The target is a bacterial RNA-binding S4 domain-containing protein.

Target sequence: MSGGDGQRLDKWLWHARFARTRTAAQRLIATGSVRVNREKVLSSSRLVRPGDVLTLALGRGVRIVHVLAVAERRSSAEQAALLFSEHVPAGASPPAEFRPHGSADRSGARSAATGDPED

Starting binder sequence: SPELEALEAEYQRMLRQWKAQQEQRRAARARLSDSPEDRKSLAMYDFILGEYPDLIRELKAKIAALQQ

All structures and binding outcomes here are computational predictions, and none has been measured.

## Round 1: F47M

Binder F47, in helix 2, rests against target R38 and V53, and its backbone hydrogen-bonds to R38. What happens if it becomes methionine?

The calculation strongly disfavors F47M, so the starting design remains the running best. The variant cannot be placed reliably on the target. Since methionine can make the same backbone bond, the likely loss is the broad, rigid aromatic ring.

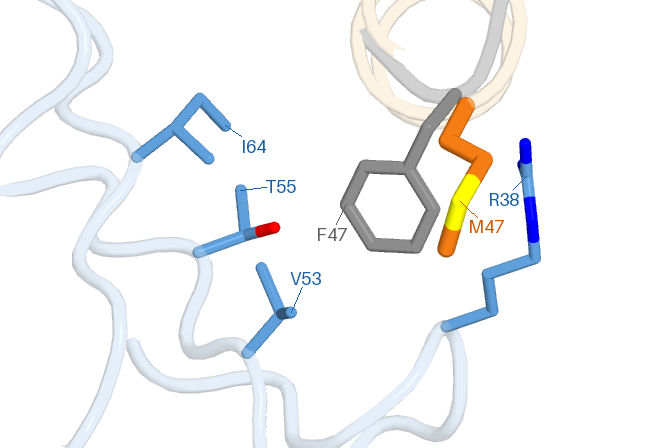
F47M overlaid on the earlier pose by target R38, V53, T55 and I64, with the old side chain gray, the new one orange and target residues blue. The close-ups each come from a single predicted structure, whose polar contacts are dashed; the description keeps to bonds found in a majority of the models.

## Round 2: L7K

Binder L7, early in helix 1, makes no lasting contact with the target. What does lysine do here?

Predicted binding is improved, and L7K joins the running best. K7 does not engage the target either, so contacts do not explain the gain. Lysine may simply suit a solvent-facing position better than leucine.

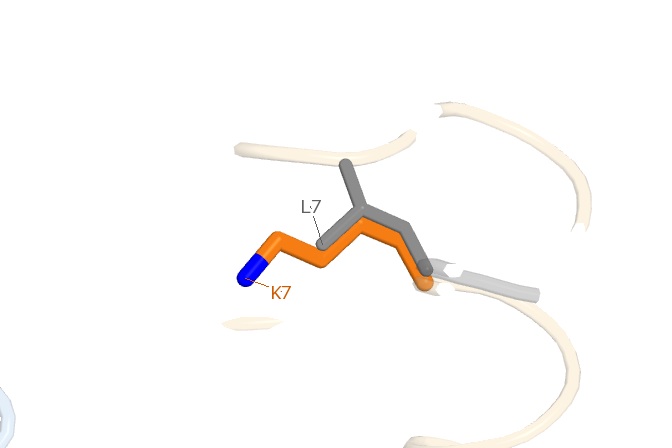
L7K, with no target residue near enough to draw.

## Round 3: S41M

Binder S41, in helix 2, has no steady partner on the target. How does the longer, nonpolar methionine compare?

Predicted binding is essentially unchanged, and S41 stays. Despite its extra reach, M41 finds no stable contact.

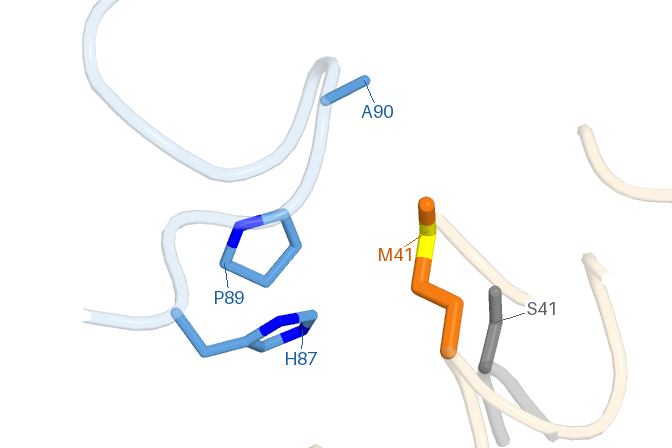
S41M with target H87, P89 and A90.

## Round 4: Q24I

Binder Q24, in helix 1, only grazes P89 and A90 in a target loop. What follows from a branched, hydrophobic isoleucine?

Q24I scores level with the running best and is not kept. I24 does settle against P89 and A90, but this loop may offer too little burial to reward it.

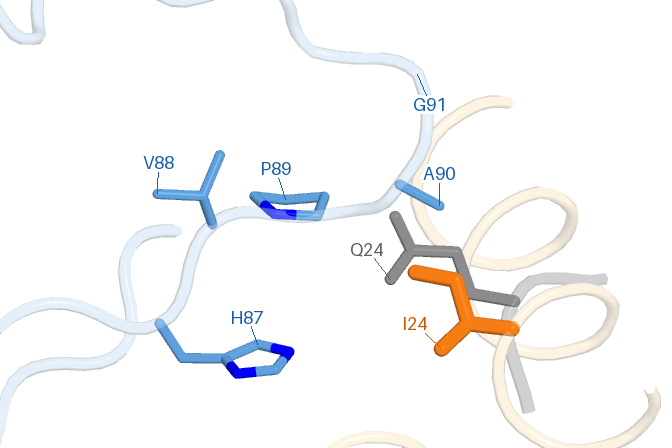
Q24I beside target loop residues H87 to G91.

## Round 5: Q24M

How does flexible methionine fare in place of the same binder Q24, with its light touch on target P89 and A90?

The calculation has no real preference, so Q24 remains. Like isoleucine, methionine lies against both residues, suggesting that nonpolar contact here is worth little.

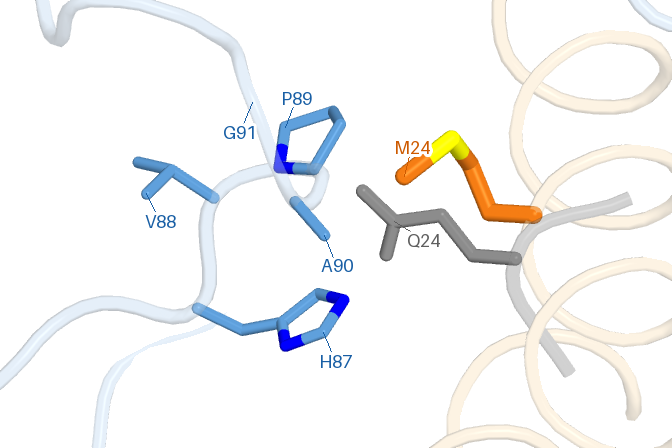
Q24M beside target loop residues H87 to G91.

## Round 6: R13W

Binder R13, in helix 1, hydrogen-bonds to the backbone of target G59 and lies along R60. What is the effect of tryptophan?

Predicted affinity decreases sharply, and R13 is retained. No dependable binding pose emerges. Arginine's long, flexible chain can bring hydrogen-bond donors to a loop backbone, a reach that a bulky ring probably cannot reproduce.

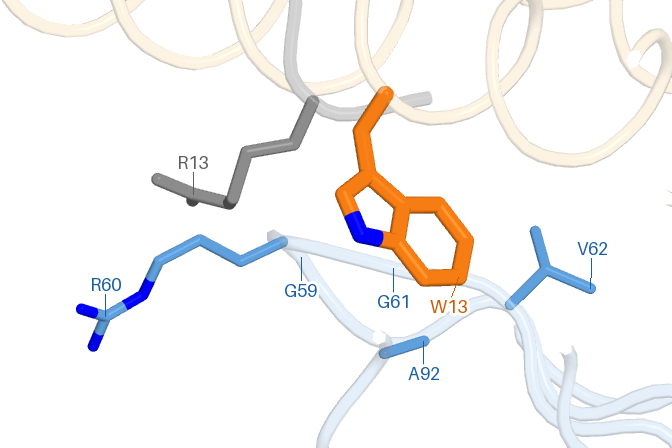
R13W with target G59, R60, G61, V62 and A92.

## Round 7: E58R

Binder E58, in helix 2, lies against target K40 and forms a salt bridge with it. What happens when arginine reverses its charge?

E58R scores far below the running best and is dropped. Its position on the target is uncertain. The edit likely trades attraction for repulsion in a positive patch that includes target K40 and R35.

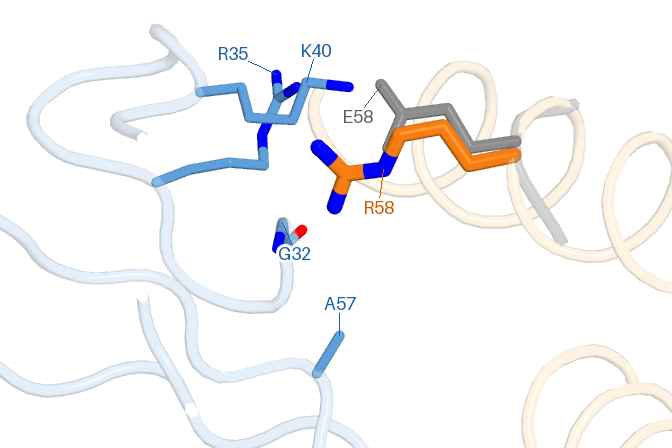
E58R overlaid on the earlier pose, with target G32, R35, K40 and A57.

## Round 8: R13L and E58K

Binder R13 bonds to the backbone of target G59, and binder E58 pairs with target K40. How do leucine and lysine, respectively, perform together?

The pair underperforms badly in silico, and neither edit is kept. The model finds no convincing pose. Leucine's side chain cannot hydrogen-bond and lysine would face a like charge, so both are plausible causes, but their effects cannot be separated.

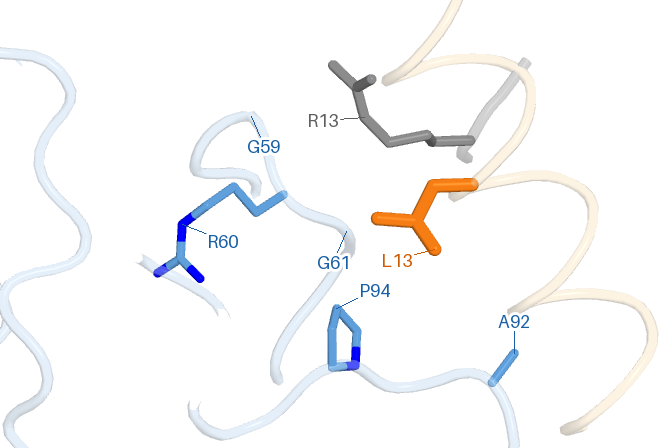
R13L with target G59, R60, G61, A92 and P94.

## Round 9: R13F

What if binder R13, with its bond to target G59 and its contact with R60, becomes phenylalanine?

Predicted binding is reduced, though less severely than with tryptophan, and R13 stays. F13 lies against target R60, G61 and S93, while binder Q21 picks up target P89. The G59 bond is gone, and the added packing apparently cannot repay it.

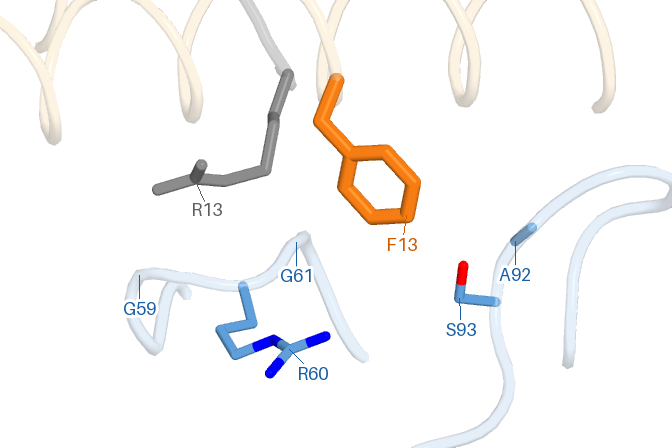
R13F with target G59, R60, G61, A92 and S93.

## Round 10: L55F

Binder L55, in helix 2, sits against V62 on a target strand. How does the larger phenylalanine fare?

L55F is heavily disfavored by the calculation and is discarded. No trustworthy pose is found, so crowding can only be inferred: the ring may not fit where leucine does.

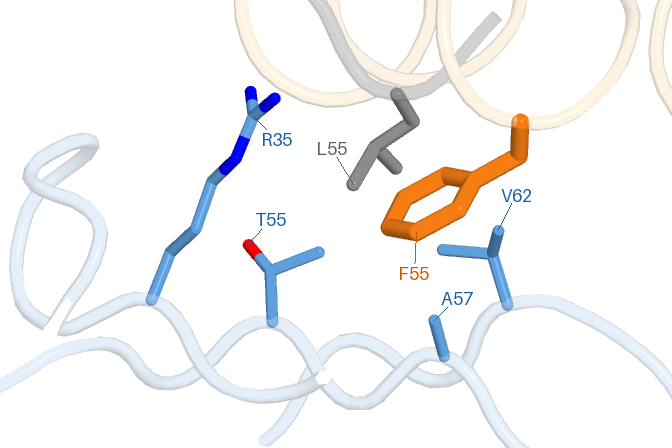
L55F with target R35, T55, A57 and V62.

## Round 11: F47E and L55S

Binder F47 covers target R38, V53 and I64, while binder L55 meets target V62. What comes of making them glutamate and serine, respectively?

Predicted affinity decreases steeply, leaving the running best as it was. The complex is no longer modelled with confidence. Both edits remove hydrophobic surface from the interface, and this round cannot divide the blame.

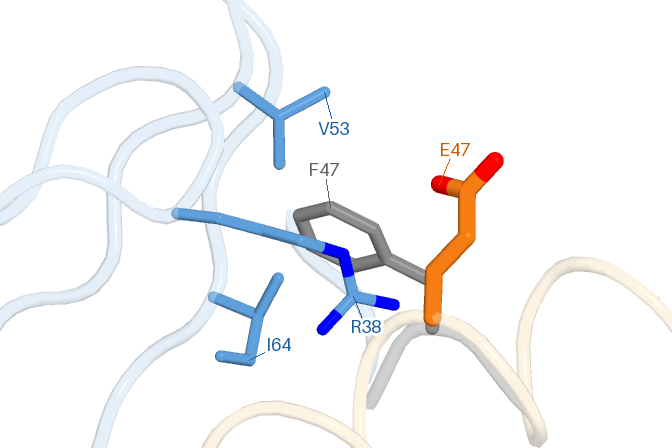
F47E overlaid on the earlier pose, with target R38, V53 and I64.

## Round 12: E10Q and Q24R

In binder helix 1, E10 rests against target G59, and Q24 brushes target P89 and A90. What do glutamine at 10 and arginine at 24 do together?

The pair outperforms the running best in silico, and both edits are carried forward. Q10 keeps the G59 contact and adds hydrogen bonds to the backbone of target A57 and L58, while R24 only skims P89. Unlike glutamate, glutamine can donate to backbone carbonyls, which offers a plausible explanation. Neither edit is tested alone, however, so the credit belongs to the pair.

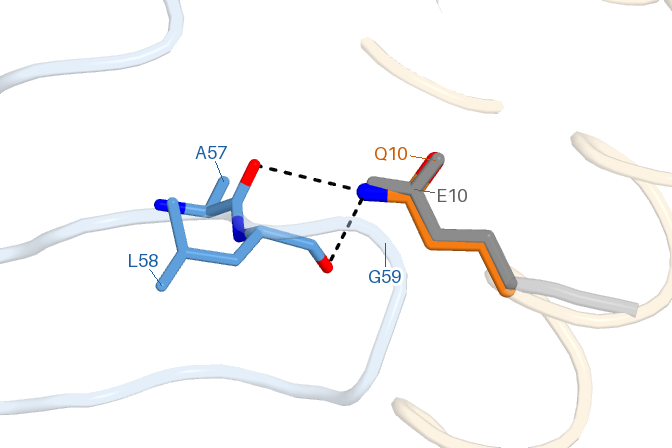
E10Q with target A57, L58 and G59, the old binder overlaid on the new pose.

## Round 13: D54A

Binder D54, in helix 2, forms a salt bridge with target R35. What does trimming it to alanine do?

Predicted binding holds about steady, and D54 is retained. A54 hardly reaches R35. Elsewhere, binder L55 gains contact with target T55, and binder I48 loses target H87. The bridge may be dispensable because binder E51 also pairs with R35.

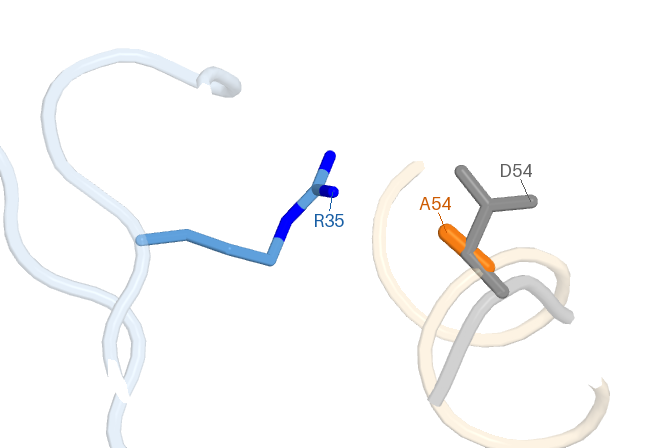
D54A with target R35.

## Round 14: M14L

Binder M14, in helix 1, leans on target V62. How does leucine, similar in size and also hydrophobic, compare?

M14L scores well below the running best, a large loss, and is not adopted. The model cannot settle on a pose. Shape is the likely reason, as unbranched methionine can bend into spaces that forked leucine cannot.

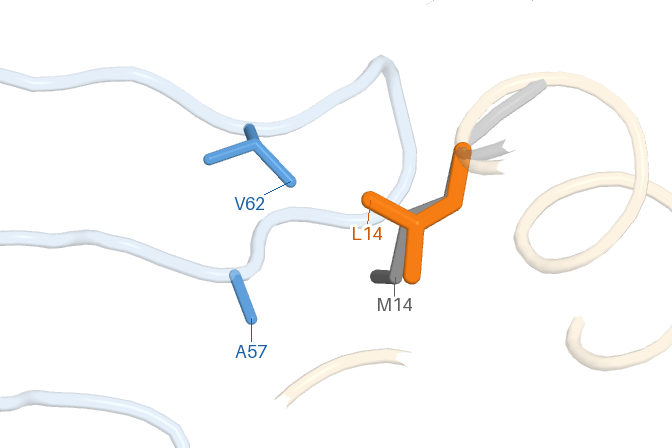
M14L overlaid on the earlier pose, with target A57 and V62.

## Round 15: F47E

Binder F47 lies across target R38, V53 and I64. What does glutamate do here when it is the only edit?

Predicted binding is greatly reduced, so F47 stays. Again the pose is unreliable, and F47E alone could account for round 11, leaving the effect of L55S unknown. A possible charge pair with target R38 seems no substitute for a ring over V53 and I64.

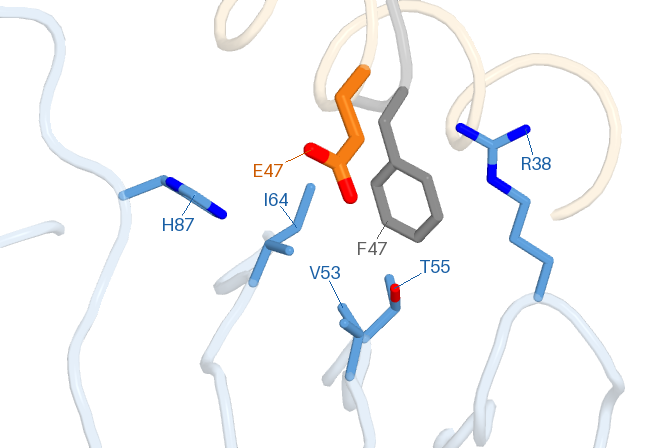
F47E with target R38, V53, T55, I64 and H87.

## Round 16: M44R

Binder M44, in helix 2, contacts H87 in a target loop. What changes with arginine?

The calculation favors M44R, which enters the running best. R44 extends along target H87, V88 and P89 and hydrogen-bonds to the V88 backbone, while binder F47 gains contact with H87. Arginine probably suits this loop because its stem supplies packing and its tip supplies a donor.

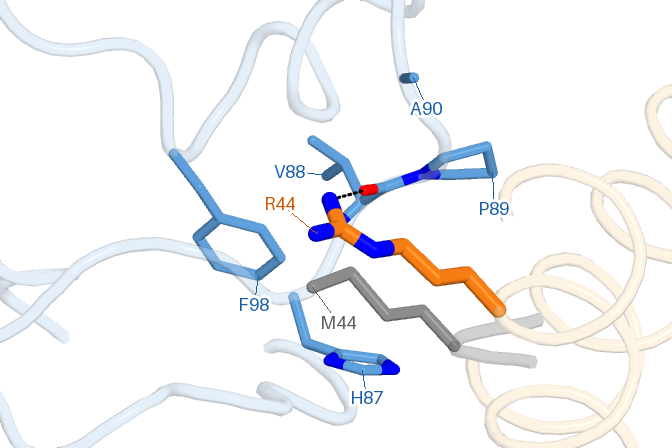
M44R with target H87, V88, P89, A90 and F98.

## Round 17: Y52F

Binder Y52, in helix 2, rests on target V62. What happens when phenylalanine removes its hydroxyl?

Predicted affinity is about the same, and Y52 remains. F52 preserves the V62 contact, and binder L55 now also meets target A57. The hydroxyl appears to contribute little.

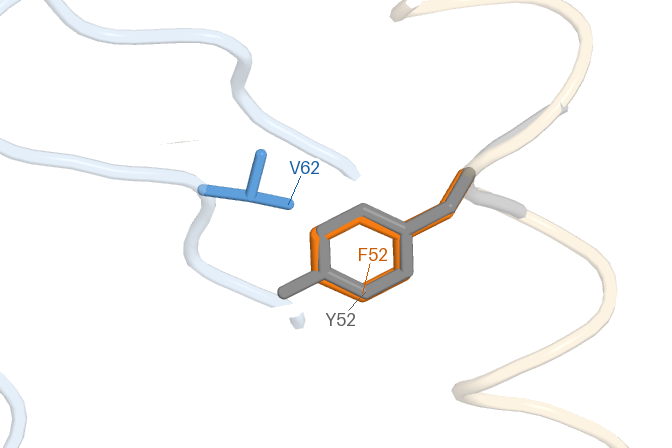
Y52F with target V62.

## Round 18: R16A

Binder R16, in helix 1, has no persistent target contact. What is the effect of alanine?

The two versions score alike, so the edit is not carried forward. A16 makes no contact either, consistent with a position outside the interface.

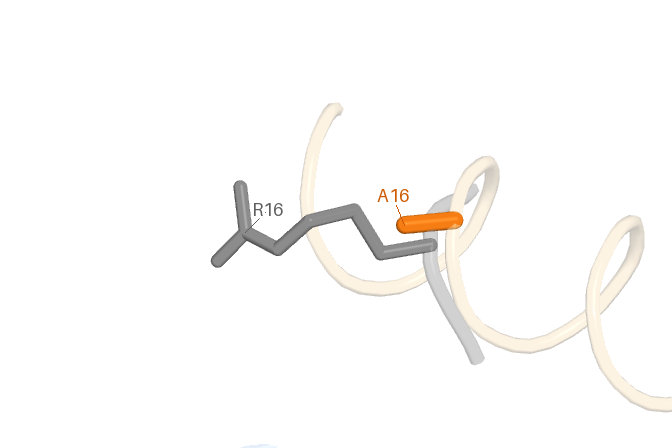
R16A, with no target residue near enough to draw.

## Round 19: E5R and I48T

Binder E5, in helix 1, has no steady target partner, while binder I48, in helix 2, sits against target I64 and H87. How do arginine at 5 and threonine at 48 fare together?

Predicted binding is largely unchanged, and neither edit is kept. R5 finds no partner, and T48 keeps I64 but loses H87. Binder R44 shifts its backbone bond from target V88 to H87, and binder Y45 meets V88. These adjustments may compensate for the smaller threonine, though the two edits could also offset each other.

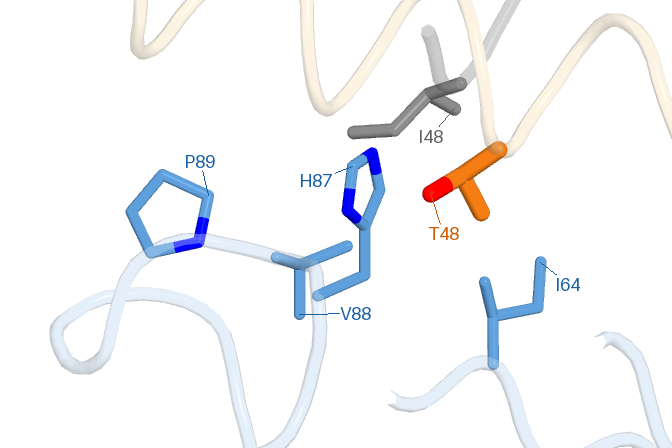
I48T with target I64, H87, V88 and P89.

## What the predictions favor

The overall best design carries L7K, E10Q, Q24R and M44R. It scores far above the start, with a confidently modelled interface.

Final binder sequence: SPELEAKEAQYQRMLRQWKAQQERRRAARARLSDSPEDRKSLARYDFILGEYPDLIRELKAKIAALQQ

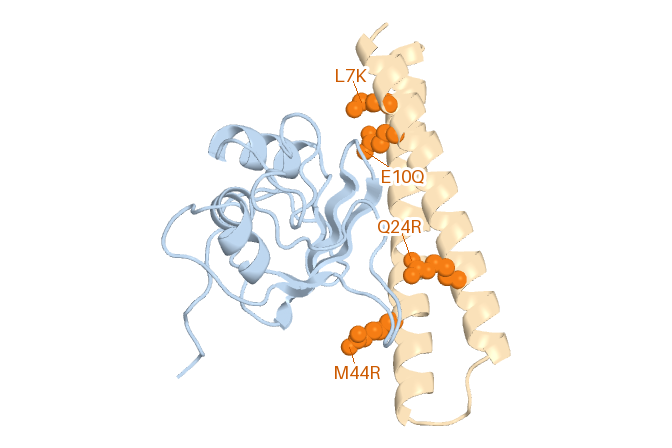
The final complex, target pale blue and binder pale orange, with side chains that differ from the start as orange spheres.

On the target's strands, the predictions favor closely fitted hydrophobic side chains: binder F47 over target R38, V53 and I64, and binder M14 and L55 against target V62. Either tyrosine or phenylalanine serves at binder position 52.

Along the target's loops, they favor long side chains that donate hydrogen bonds to backbone. Binder R13 reaches target G59, and binder R44 reaches target V88. Binder Q10 and R24, favored as a pair, bond in the final model to target A57 and L58 and to S93, respectively. Binder Q17, never varied, similarly bonds to the backbone of target V62.

Opposite the target's positive patch, they favor an acid at binder position 58, facing target K40. Binder E51 bridges to target R35 and R38 but is untested, while binder D54 appears optional. Away from the interface, lysine is preferred to leucine at binder position 7.

The predictions argue against giving up the ring at binder position 47, branching at 14, extra bulk at 55, a hydrophobic residue at 13 and a positive charge at 58. Added nonpolar surface at binder positions 24 or 41 brings no predicted benefit.